The target was prostate and testis expressed protein 1 from Manis, the pangolins, a small, cysteine-rich protein; the sequence used may be a single domain of it.

Target sequence: MTEIVQCRMCHLQFPGEECSRGRGICAAAKEEACTTGRIFKNDGTPWLTFMGCLKNCANVNRIKWSAYLVDFRCCRGSDLCNEDL

The site combined two kinds of surface. Its strands offered a broad greasy patch, with the target's Ile39, Trp47, Phe50, Trp65 and Tyr68 among its members. Beside it, loops carried the target's His11, Leu12 and Phe14, along with two charged residues, Glu17 and Arg21. Structures and binding outcomes alike were computed by a structure prediction model; nothing here was measured.

The binder was a 93-residue helical miniprotein that met the target mainly through helix 1 and helix 4. At the start, its Ile10, Ile11, Leu14, Leu87 and Ala90 covered the aromatic patch, while its Arg79 packed on the target's Phe14 and formed a salt bridge with Glu17.

Starting design: NRYRRLEINIIKYLFLSFYRASAREYGVDPEAAERDFERIRRYLEALEDDVERNARAIIRDLERLLEEYDGPEYAEFRRYVRVLIPLLEALLN

In silico complex, binder last:
Amino acid sequence: MTEIVQCRMCHLQFPGEECSRGRGICAAAKEEACTTGRIFKNDGTPWLTFMGCLKNCANVNRIKWSAYLVDFRCCRGSDLCNEDL
Amino acid sequence: NRYRRLEINIIKYLFLSFYRASAREYGVDPEAAERDFERIRRYLEALEDDVERNARAIIRDLERLLEEYDGPEYAEFRRYVRVLIPLLEALLN
């Protein structure tokens, strides 16, 4: 594991759309990880995806947040590992 | 709620990513964006201290932004602001 890993950055992506704003790369320091977060509506349909570098990233699977479900994935294994999560 | 800190951090991350990507990407005046950014950032930083008060203050500010930037040139800005309001409301529930 390197001290710095490059991660896909996407400010916010809506379902079925490309990331048209905030698309880029961020550098995750050793306390950070590449992340992909997804928020689903209560019925399981996708609503939001975001990608970037996050300090204290933790994996969570479909936790309930009011009327939403949250999926959060973290990785450091290779550059851009979060792009296809 | 053992996930409350995660929920707050998601909101902080989304706001900071949006406003740091800047008014230029969304067509908002940079000086106005900086003033709004600093005010909302202070509420976000205090969010864990008093979720109800600070979340409601942020929602009020975001609703004001939607009314201020109501022209068609700001449609994409409003689309992203409208993401944050339901998440803050979810935090209150």

The first round tried A21S, a mutation on helix 1. Ala21 had made only slight contact with the target's His11. Engagement of the target by the A21S variant was predicted to persist unchanged, so the starting design stayed the current lead. Ser21 held no lasting contact, and the binder's Tyr80 no longer packed on the target's Phe14. The added hydroxyl probably found no dependable partner in this setting.

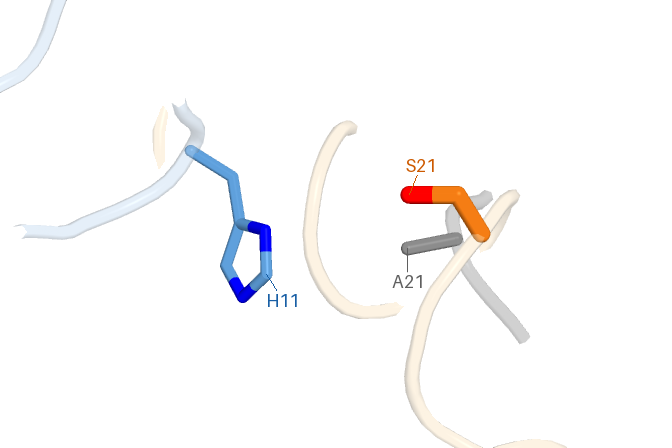
Close-up of A21S near the target's His11, with the old side chain in gray, the new one in orange and the target residue in blue. Here and below, any dashes link polar atoms that lie close in one sampled model; a bond that most other predictions lack is treated as absent in the text.

The next round combined Y3A/I10V/F18M/A90V. In the current lead, Tyr3, in the loop before helix 1, packed on the target's Ile63; Ile10 on Phe50 and Trp65; and Ala90, on helix 4, on Trp65 and Tyr68. Phe18 only grazed His11. With all four mutations, the binder was predicted to bind the target far less avidly, and the lead stood. Ala3 lost its contact, whereas Val10 kept both of its own and added the target's Phe72. Met18 packed on His11 and Leu12, and Val90 reached Ser66 as well as Trp65 and Tyr68. Elsewhere, Ile11 lost Trp65, Tyr13 lost a hydrogen bond to the backbone of Met51, and Leu87 lost Ile39. The new contacts may not have made up for those losses, but the round could not say which mutation was responsible.

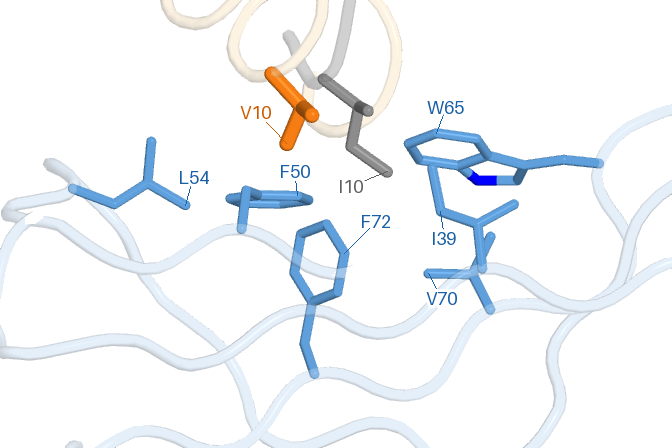
Close-up of I10V with the target's Ile39, Phe50, Leu54, Trp65, Val70 and Phe72.

E7K came next, on helix 1, where Glu7 packed on the target's Trp65. For this binder, E7K was predicted to be binding-neutral, and the current lead was kept. Lys7 still packed on Trp65 and its side chain gained a hydrogen bond to the backbone of the target's Lys64, while the binder's Tyr80 lost Phe14. That gain and that loss may have roughly cancelled.

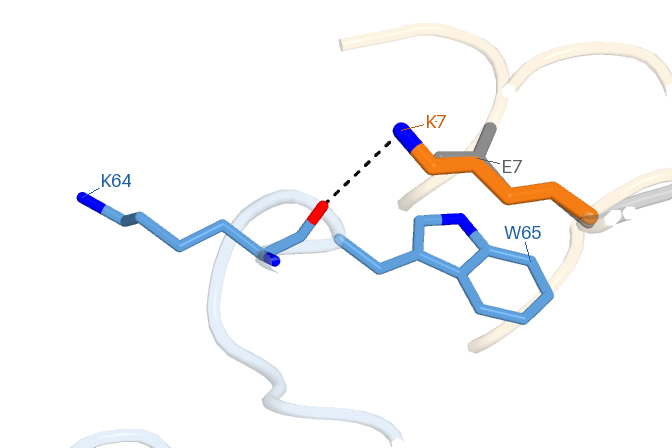
Close-up of E7K with the target's Lys64 and Trp65.

The following round tested F18Y, also on helix 1, where Phe18 had brushed the target's His11. The F18Y variant's modelled grip on the target was no tighter or looser than before, and the lead did not change. Tyr18 now packed on the target's Leu12, and the binder's Tyr80 picked up packing on Ser20 and a hydrogen bond to Arg21. Those extra contacts brought no predicted benefit, and the contact pattern does not explain why.

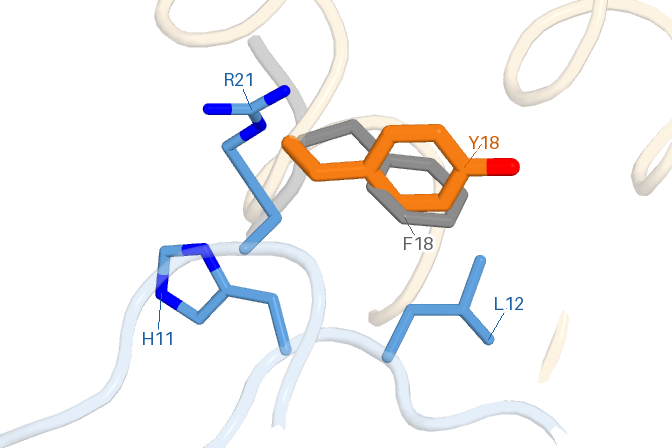
Close-up of F18Y with the target's His11, Leu12 and Arg21.

I10A/Y26E/R79I/L87F followed. Ile10 packed on the target's Phe50 and Trp65, and Tyr26, in the loop after helix 1, on Arg21. On helix 4, Arg79 packed on Phe14 and paired with Glu17, while Leu87 packed on Ile39, Trp47, Trp65 and Tyr68. As a result of the four mutations, predicted affinity toward the target was lost by a wide margin, and the lead remained. The model gave no reliable placement, so no new contacts can be described. Replacing Arg79 with isoleucine removed the charge that had paired with Glu17, which may have contributed, but the four effects cannot be separated.

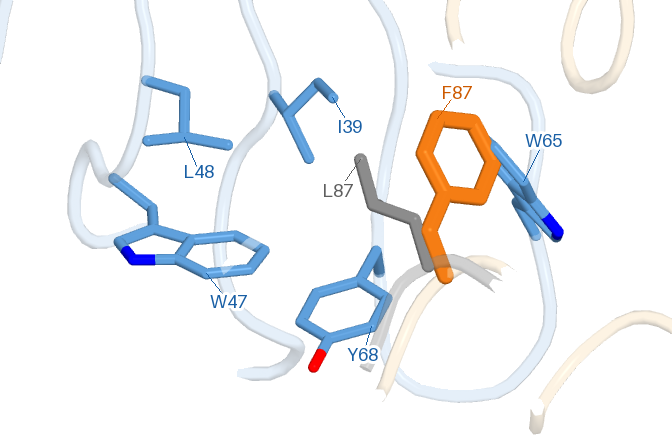
L87F, with the variant laid onto the earlier design's pose, beside the target's Ile39, Trp47, Leu48, Trp65 and Tyr68.

The next round paired E7D with L87M. Glu7 packed on the target's Trp65, and Leu87 sat against Ile39, Trp47, Trp65 and Tyr68. Taken together, E7D/L87M appeared to disfavor binding strongly in the prediction, leaving the lead in place. Again the complex could not be placed with confidence. Aspartate is shorter than glutamate and methionine more flexible than leucine, so either could have weakened the packing; neither was tested alone.

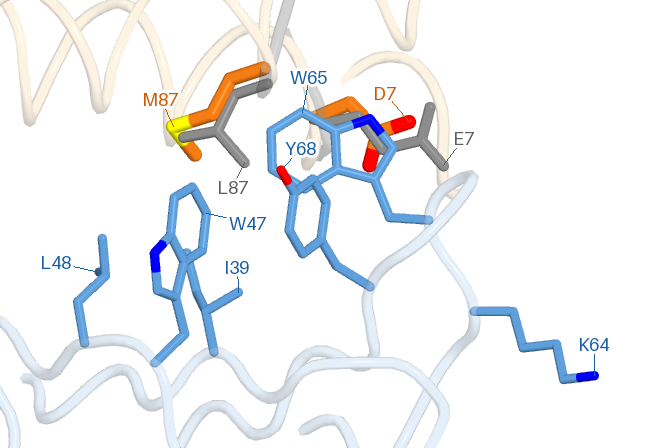
Close-up of L87M and E7D with the target's Ile39, Trp47, Leu48, Lys64, Trp65 and Tyr68.

Y3E/E7R/F18T/Y26F was tried next. Tyr3 packed on the target's Ile63, Glu7 on Trp65 and Tyr26 on Arg21, with Phe18 just grazing His11. Engagement of the target by this variant was predicted to wane severely, and the current lead was retained. No trustworthy arrangement emerged from which to read contacts. Y3E set a negative charge where an aromatic ring had met greasy Ile63, a plausible part of the problem, though not one this round isolated.

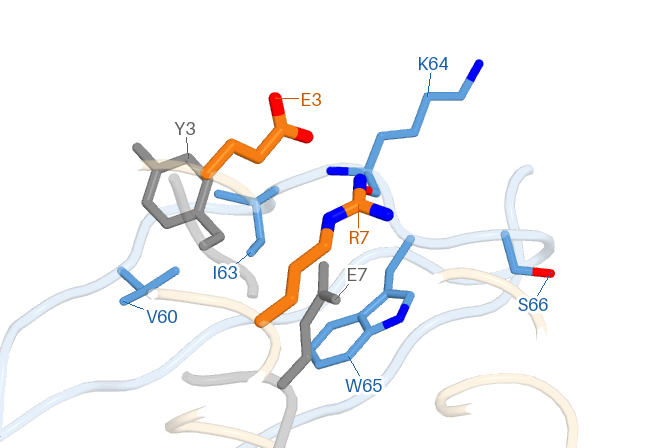
Close-up of E7R and Y3E with the target's Val60, Ile63, Lys64, Trp65 and Ser66.

F18Y then returned, this time with V83L. Phe18 had its slight contact with the target's His11, and Val83, on helix 4, packed on Leu12, Phe14 and Leu48. With F18Y/V83L, the binder was predicted to bind the target far less avidly, so the lead was unchanged. Tyr18 made only light contact with His11 and Arg21. Leu83 kept Leu12 and Leu48, gained Trp47 and lost Phe14. Because F18Y alone had been neutral, suspicion fell on V83L, whose larger side chain may have been harder to accommodate.

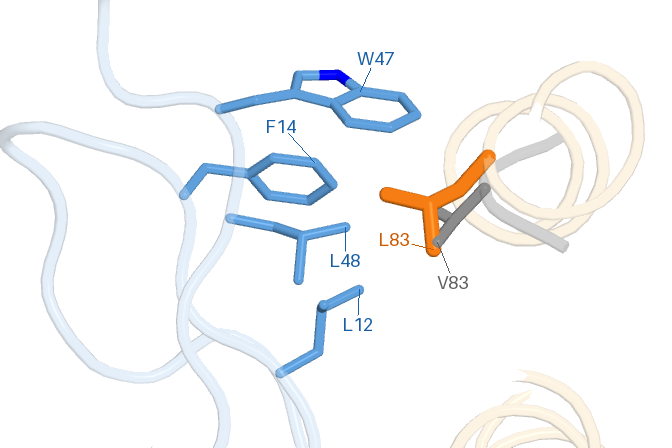
Close-up of V83L with the target's Leu12, Phe14, Trp47 and Leu48.

The next round joined E7K to P86N. Glu7 packed on the target's Trp65, and Pro86, on helix 4, on Trp47. For this binder, E7K/P86N was predicted to help binding, and the pair became the current lead. Lys7 again packed on Trp65 and hydrogen-bonded through its side chain to the backbone of Lys64. Asn86 stayed packed on Trp47. Nearby, the binder's Tyr80 exchanged Phe14 for His11, and Val83 gained Trp47. E7K had been neutral alone, so the gain probably depended on P86N, by itself or in combination; P86N was not tried separately.

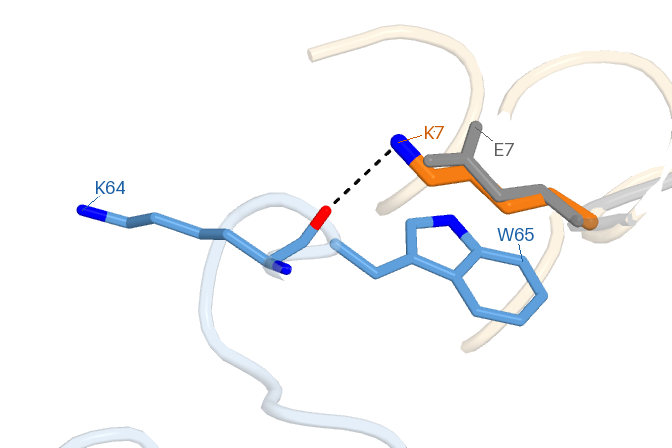
Close-up of E7K with the target's Lys64 and Trp65.

Building on that lead, a round tried I10V/L14I/R79E/N93F. Ile10 packed on the target's Phe50 and Trp65, Leu14 on Phe50, and Arg79 on Phe14 while bridging to Glu17. Asn93, in the loop at the end of the chain, made a faint contact with Ser66. The variant's grip on the target was predicted to be far looser than before, and the lead held. The model offered no dependable pose. R79E would have put a negative charge where a positive one had paired with the target's Glu17, a likely penalty, but the other three mutations were not ruled out.

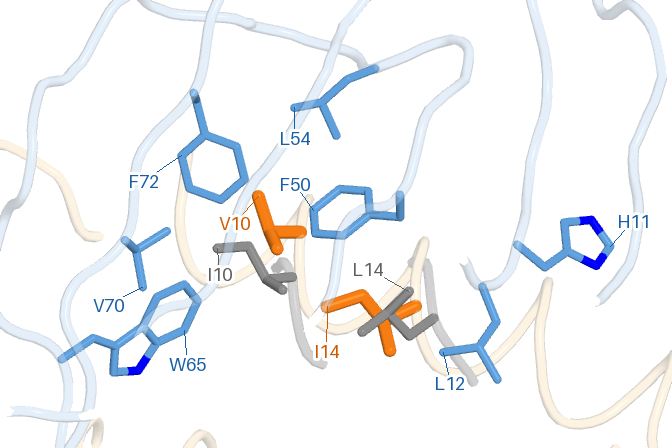
Close-up of I10V and L14I with the target's His11, Leu12, Phe50, Leu54, Trp65, Val70 and Phe72.

S17N/Y19R/A21S/E89R came next. Ser17, on helix 1, packed on the target's His11; Tyr19 and Ala21, on the same helix, and Glu89, on helix 4, had no steady contact. As a result of these mutations, predicted affinity toward the target was gained, and all four were carried forward in the new current lead. Asn17 still packed on His11 and now had hydrogen bonds to it from its own backbone and from its side chain, the latter to the target's backbone. Ser21 also hydrogen-bonded to His11. Arg19 and Arg89 touched nothing steadily. The added polar contacts around His11 may account for the improvement, but credit could not be divided among the four.

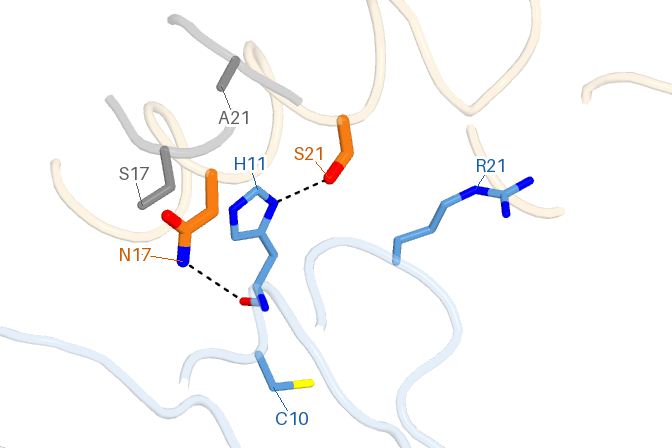
Close-up of S17N and A21S with the target's Cys10, His11 and Arg21.

The round after that tested Y80H on helix 4. In the current lead, Tyr80 packed on the target's Leu12. Taken on its own, Y80H appeared to favor binding in the prediction, and it joined the lead. His80 packed on the same Leu12, so the listed contacts do not explain the gain. Histidine is smaller than tyrosine and still aromatic, which may have suited the spot.

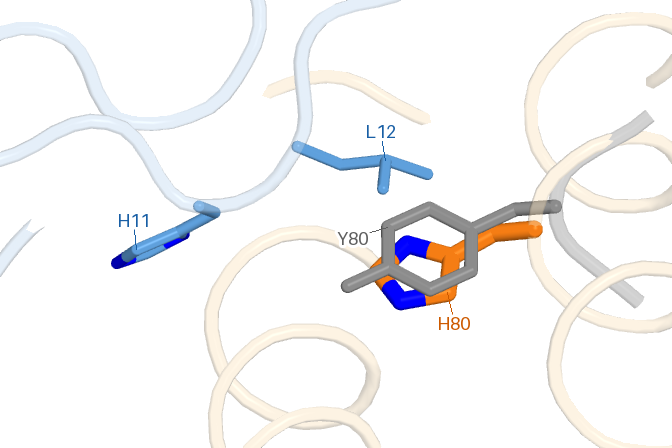
Close-up of Y80H with the target's His11 and Leu12.

R20E reversed a charge on helix 1, where Arg20 packed on the target's His11. Engagement of the target by the R20E variant was predicted to persist unchanged, and the current lead stayed as it was. Glu20 packed on His11 too, which suggests that this contact depended little on the sign of the charge.

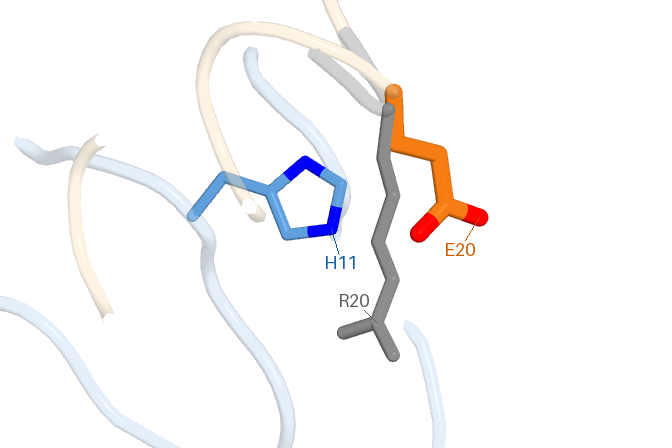
Close-up of R20E with the target's His11.

I10Y was the next mutation, at the helix 1 position where Ile10 packed on the target's Phe50 and Trp65. With I10Y, the binder was predicted to bind the target far less avidly, so the lead was kept. Tyr10 held on to Phe50 and gained Phe72, but lost Trp65. Changes spread further: the binder's Asn17 lost its side-chain hydrogen bond to the backbone of His11, Arg20 lost His11, and Glu76, on helix 4, went from a salt bridge with Arg21 to mere packing. New contacts from Leu6 to Phe72 and from the backbone of Glu25 to Arg21 did not compensate. Tyrosine was probably too bulky for the place isoleucine had filled.

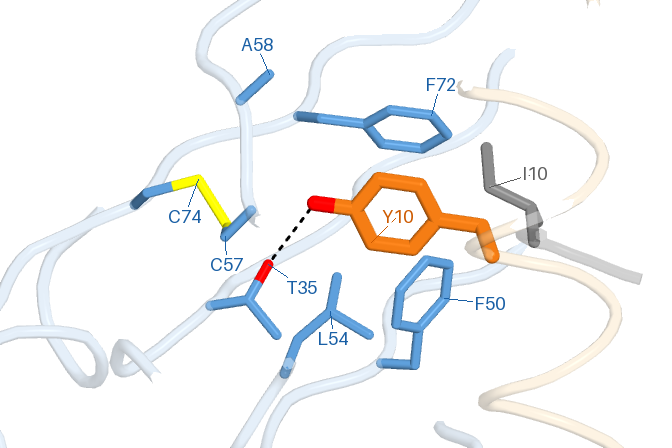
Close-up of I10Y with the target's Thr35, Phe50, Leu54, Cys57, Ala58, Phe72 and Cys74.

R42A altered helix 2, where Arg42 had no steady contact with the target. For this binder, R42A was predicted to be binding-neutral, and the lead did not change. Ala42 made no steady contact either, in keeping with a position away from the interface.

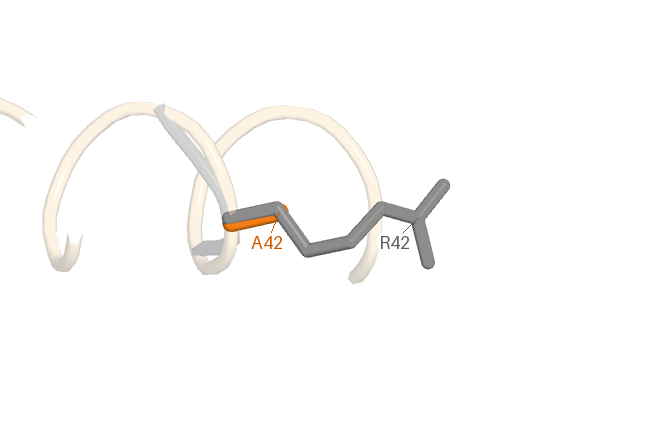
Close-up of R42A; no target residue is close enough to be drawn.

N9M/E25D changed two helix 1 positions. Asn9 had no steady contact, while Glu25 packed on the target's Arg21 and hydrogen-bonded through its side chain to the backbone of Gly22. The variant's grip on the target was predicted to be looser than before, and the lead was retained. Met9 packed on Leu54 and Phe72. Asp25 still packed on Arg21 and formed a backbone hydrogen bond to it, but the bond to Gly22 was gone. The binder's Arg79 also moved out of its close approach to the like-charged Arg21. Aspartate's shorter side chain may explain the lost bond, though N9M could equally have done the harm.

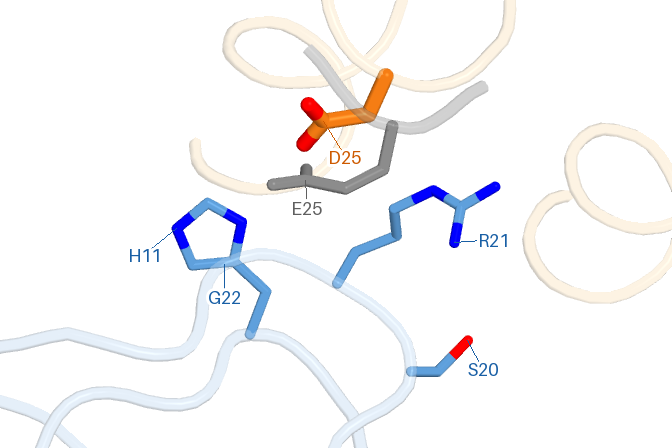
Close-up of E25D with the target's His11, Ser20, Arg21 and Gly22.

I11R/R20L/Y26F/L87V followed. Ile11 packed on the target's Trp65, Arg20 on His11, Tyr26 on Arg21, and Leu87 on Ile39, Trp47 and Trp65. As a result of the four mutations, predicted affinity toward the target was largely lost, and the current lead stood. No firm placement was available for comparing contacts. I11R put a charge where a greasy side chain had met Trp65, which may have hurt, but blame could not be assigned.

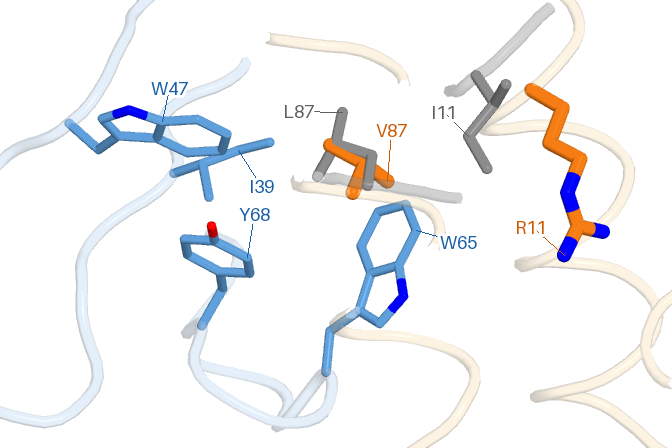
L87V and I11R, with the variant laid onto the earlier design's pose, beside the target's Ile39, Trp47, Trp65 and Tyr68.

A90K was tried on helix 4, where small Ala90 packed on the target's Trp65 and Tyr68. Taken on its own, A90K appeared to disfavor binding strongly in the prediction, and the lead was unchanged. The model could not place this variant reliably. A long, charged side chain was probably a poor replacement for a small one packed against two aromatic rings.

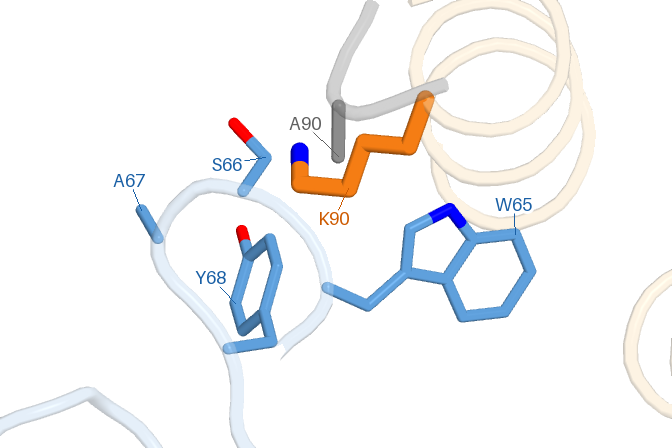
Close-up of A90K with the target's Trp65, Ser66, Ala67 and Tyr68.

The current lead at that point was the best design overall. It carried E7K, S17N, Y19R, A21S, Y80H, P86N and E89R, and was predicted to bind far better than the starting design.

Final design: NRYRRLKINIIKYLFLNFRRSSAREYGVDPEAAERDFERIRRYLEALEDDVERNARAIIRDLERLLEEYDGPEYAEFRRHVRVLINLLRALLN

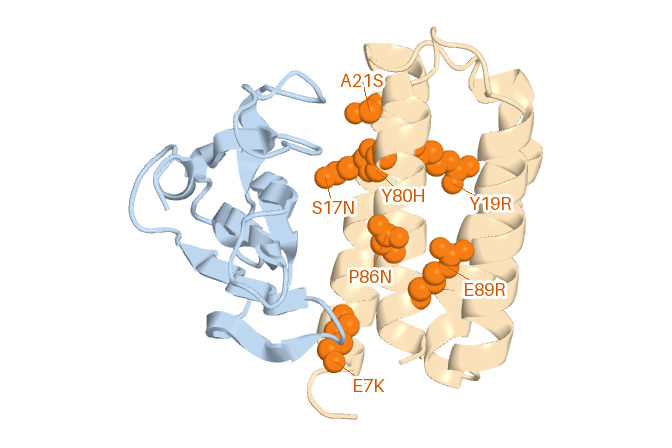
The whole final complex, with the target in pale blue, the binder in pale orange and the side chains that differ from the start as orange spheres.

What the predictions favored was a greasy core with selected polar contacts around it. Against the target's Phe50 and Trp65, position 10 favored isoleucine: tyrosine alone was strongly disfavored, and valine and alanine appeared only in combinations that failed. Leu14 and Ile11 served the same patch, although their replacements were never isolated. Leu87 filled the space by Ile39, Trp47 and Trp65; phenylalanine, methionine and valine there all came in failing groups, so keeping leucine is the cautious choice. Position 90 favored small alanine and should not receive lysine. Position 83 probably favors valine over leucine.

Around the loops, the predictions favored polar side chains near the target's His11, as with Asn17 and Ser21, though serine at 21 was neutral when first tried alone. Position 80 favored histidine over tyrosine beside Leu12. Arg79 offered a positive charge to Glu17, and both of its replacements sat in failing groups. Glu76 and Glu25 supplied negative charge near Arg21; shortening Glu25 is a risk, not a proven fault. Position 7 accepted lysine, and Asn86 kept its place on Trp47 in a pairing that helped. Positions 20 and 42 tolerated the single changes tried, leaving them freer for other needs. The main things to avoid are bulk or charge pressed into the aromatic patch, and several core changes made at once, which leave a failure hard to trace.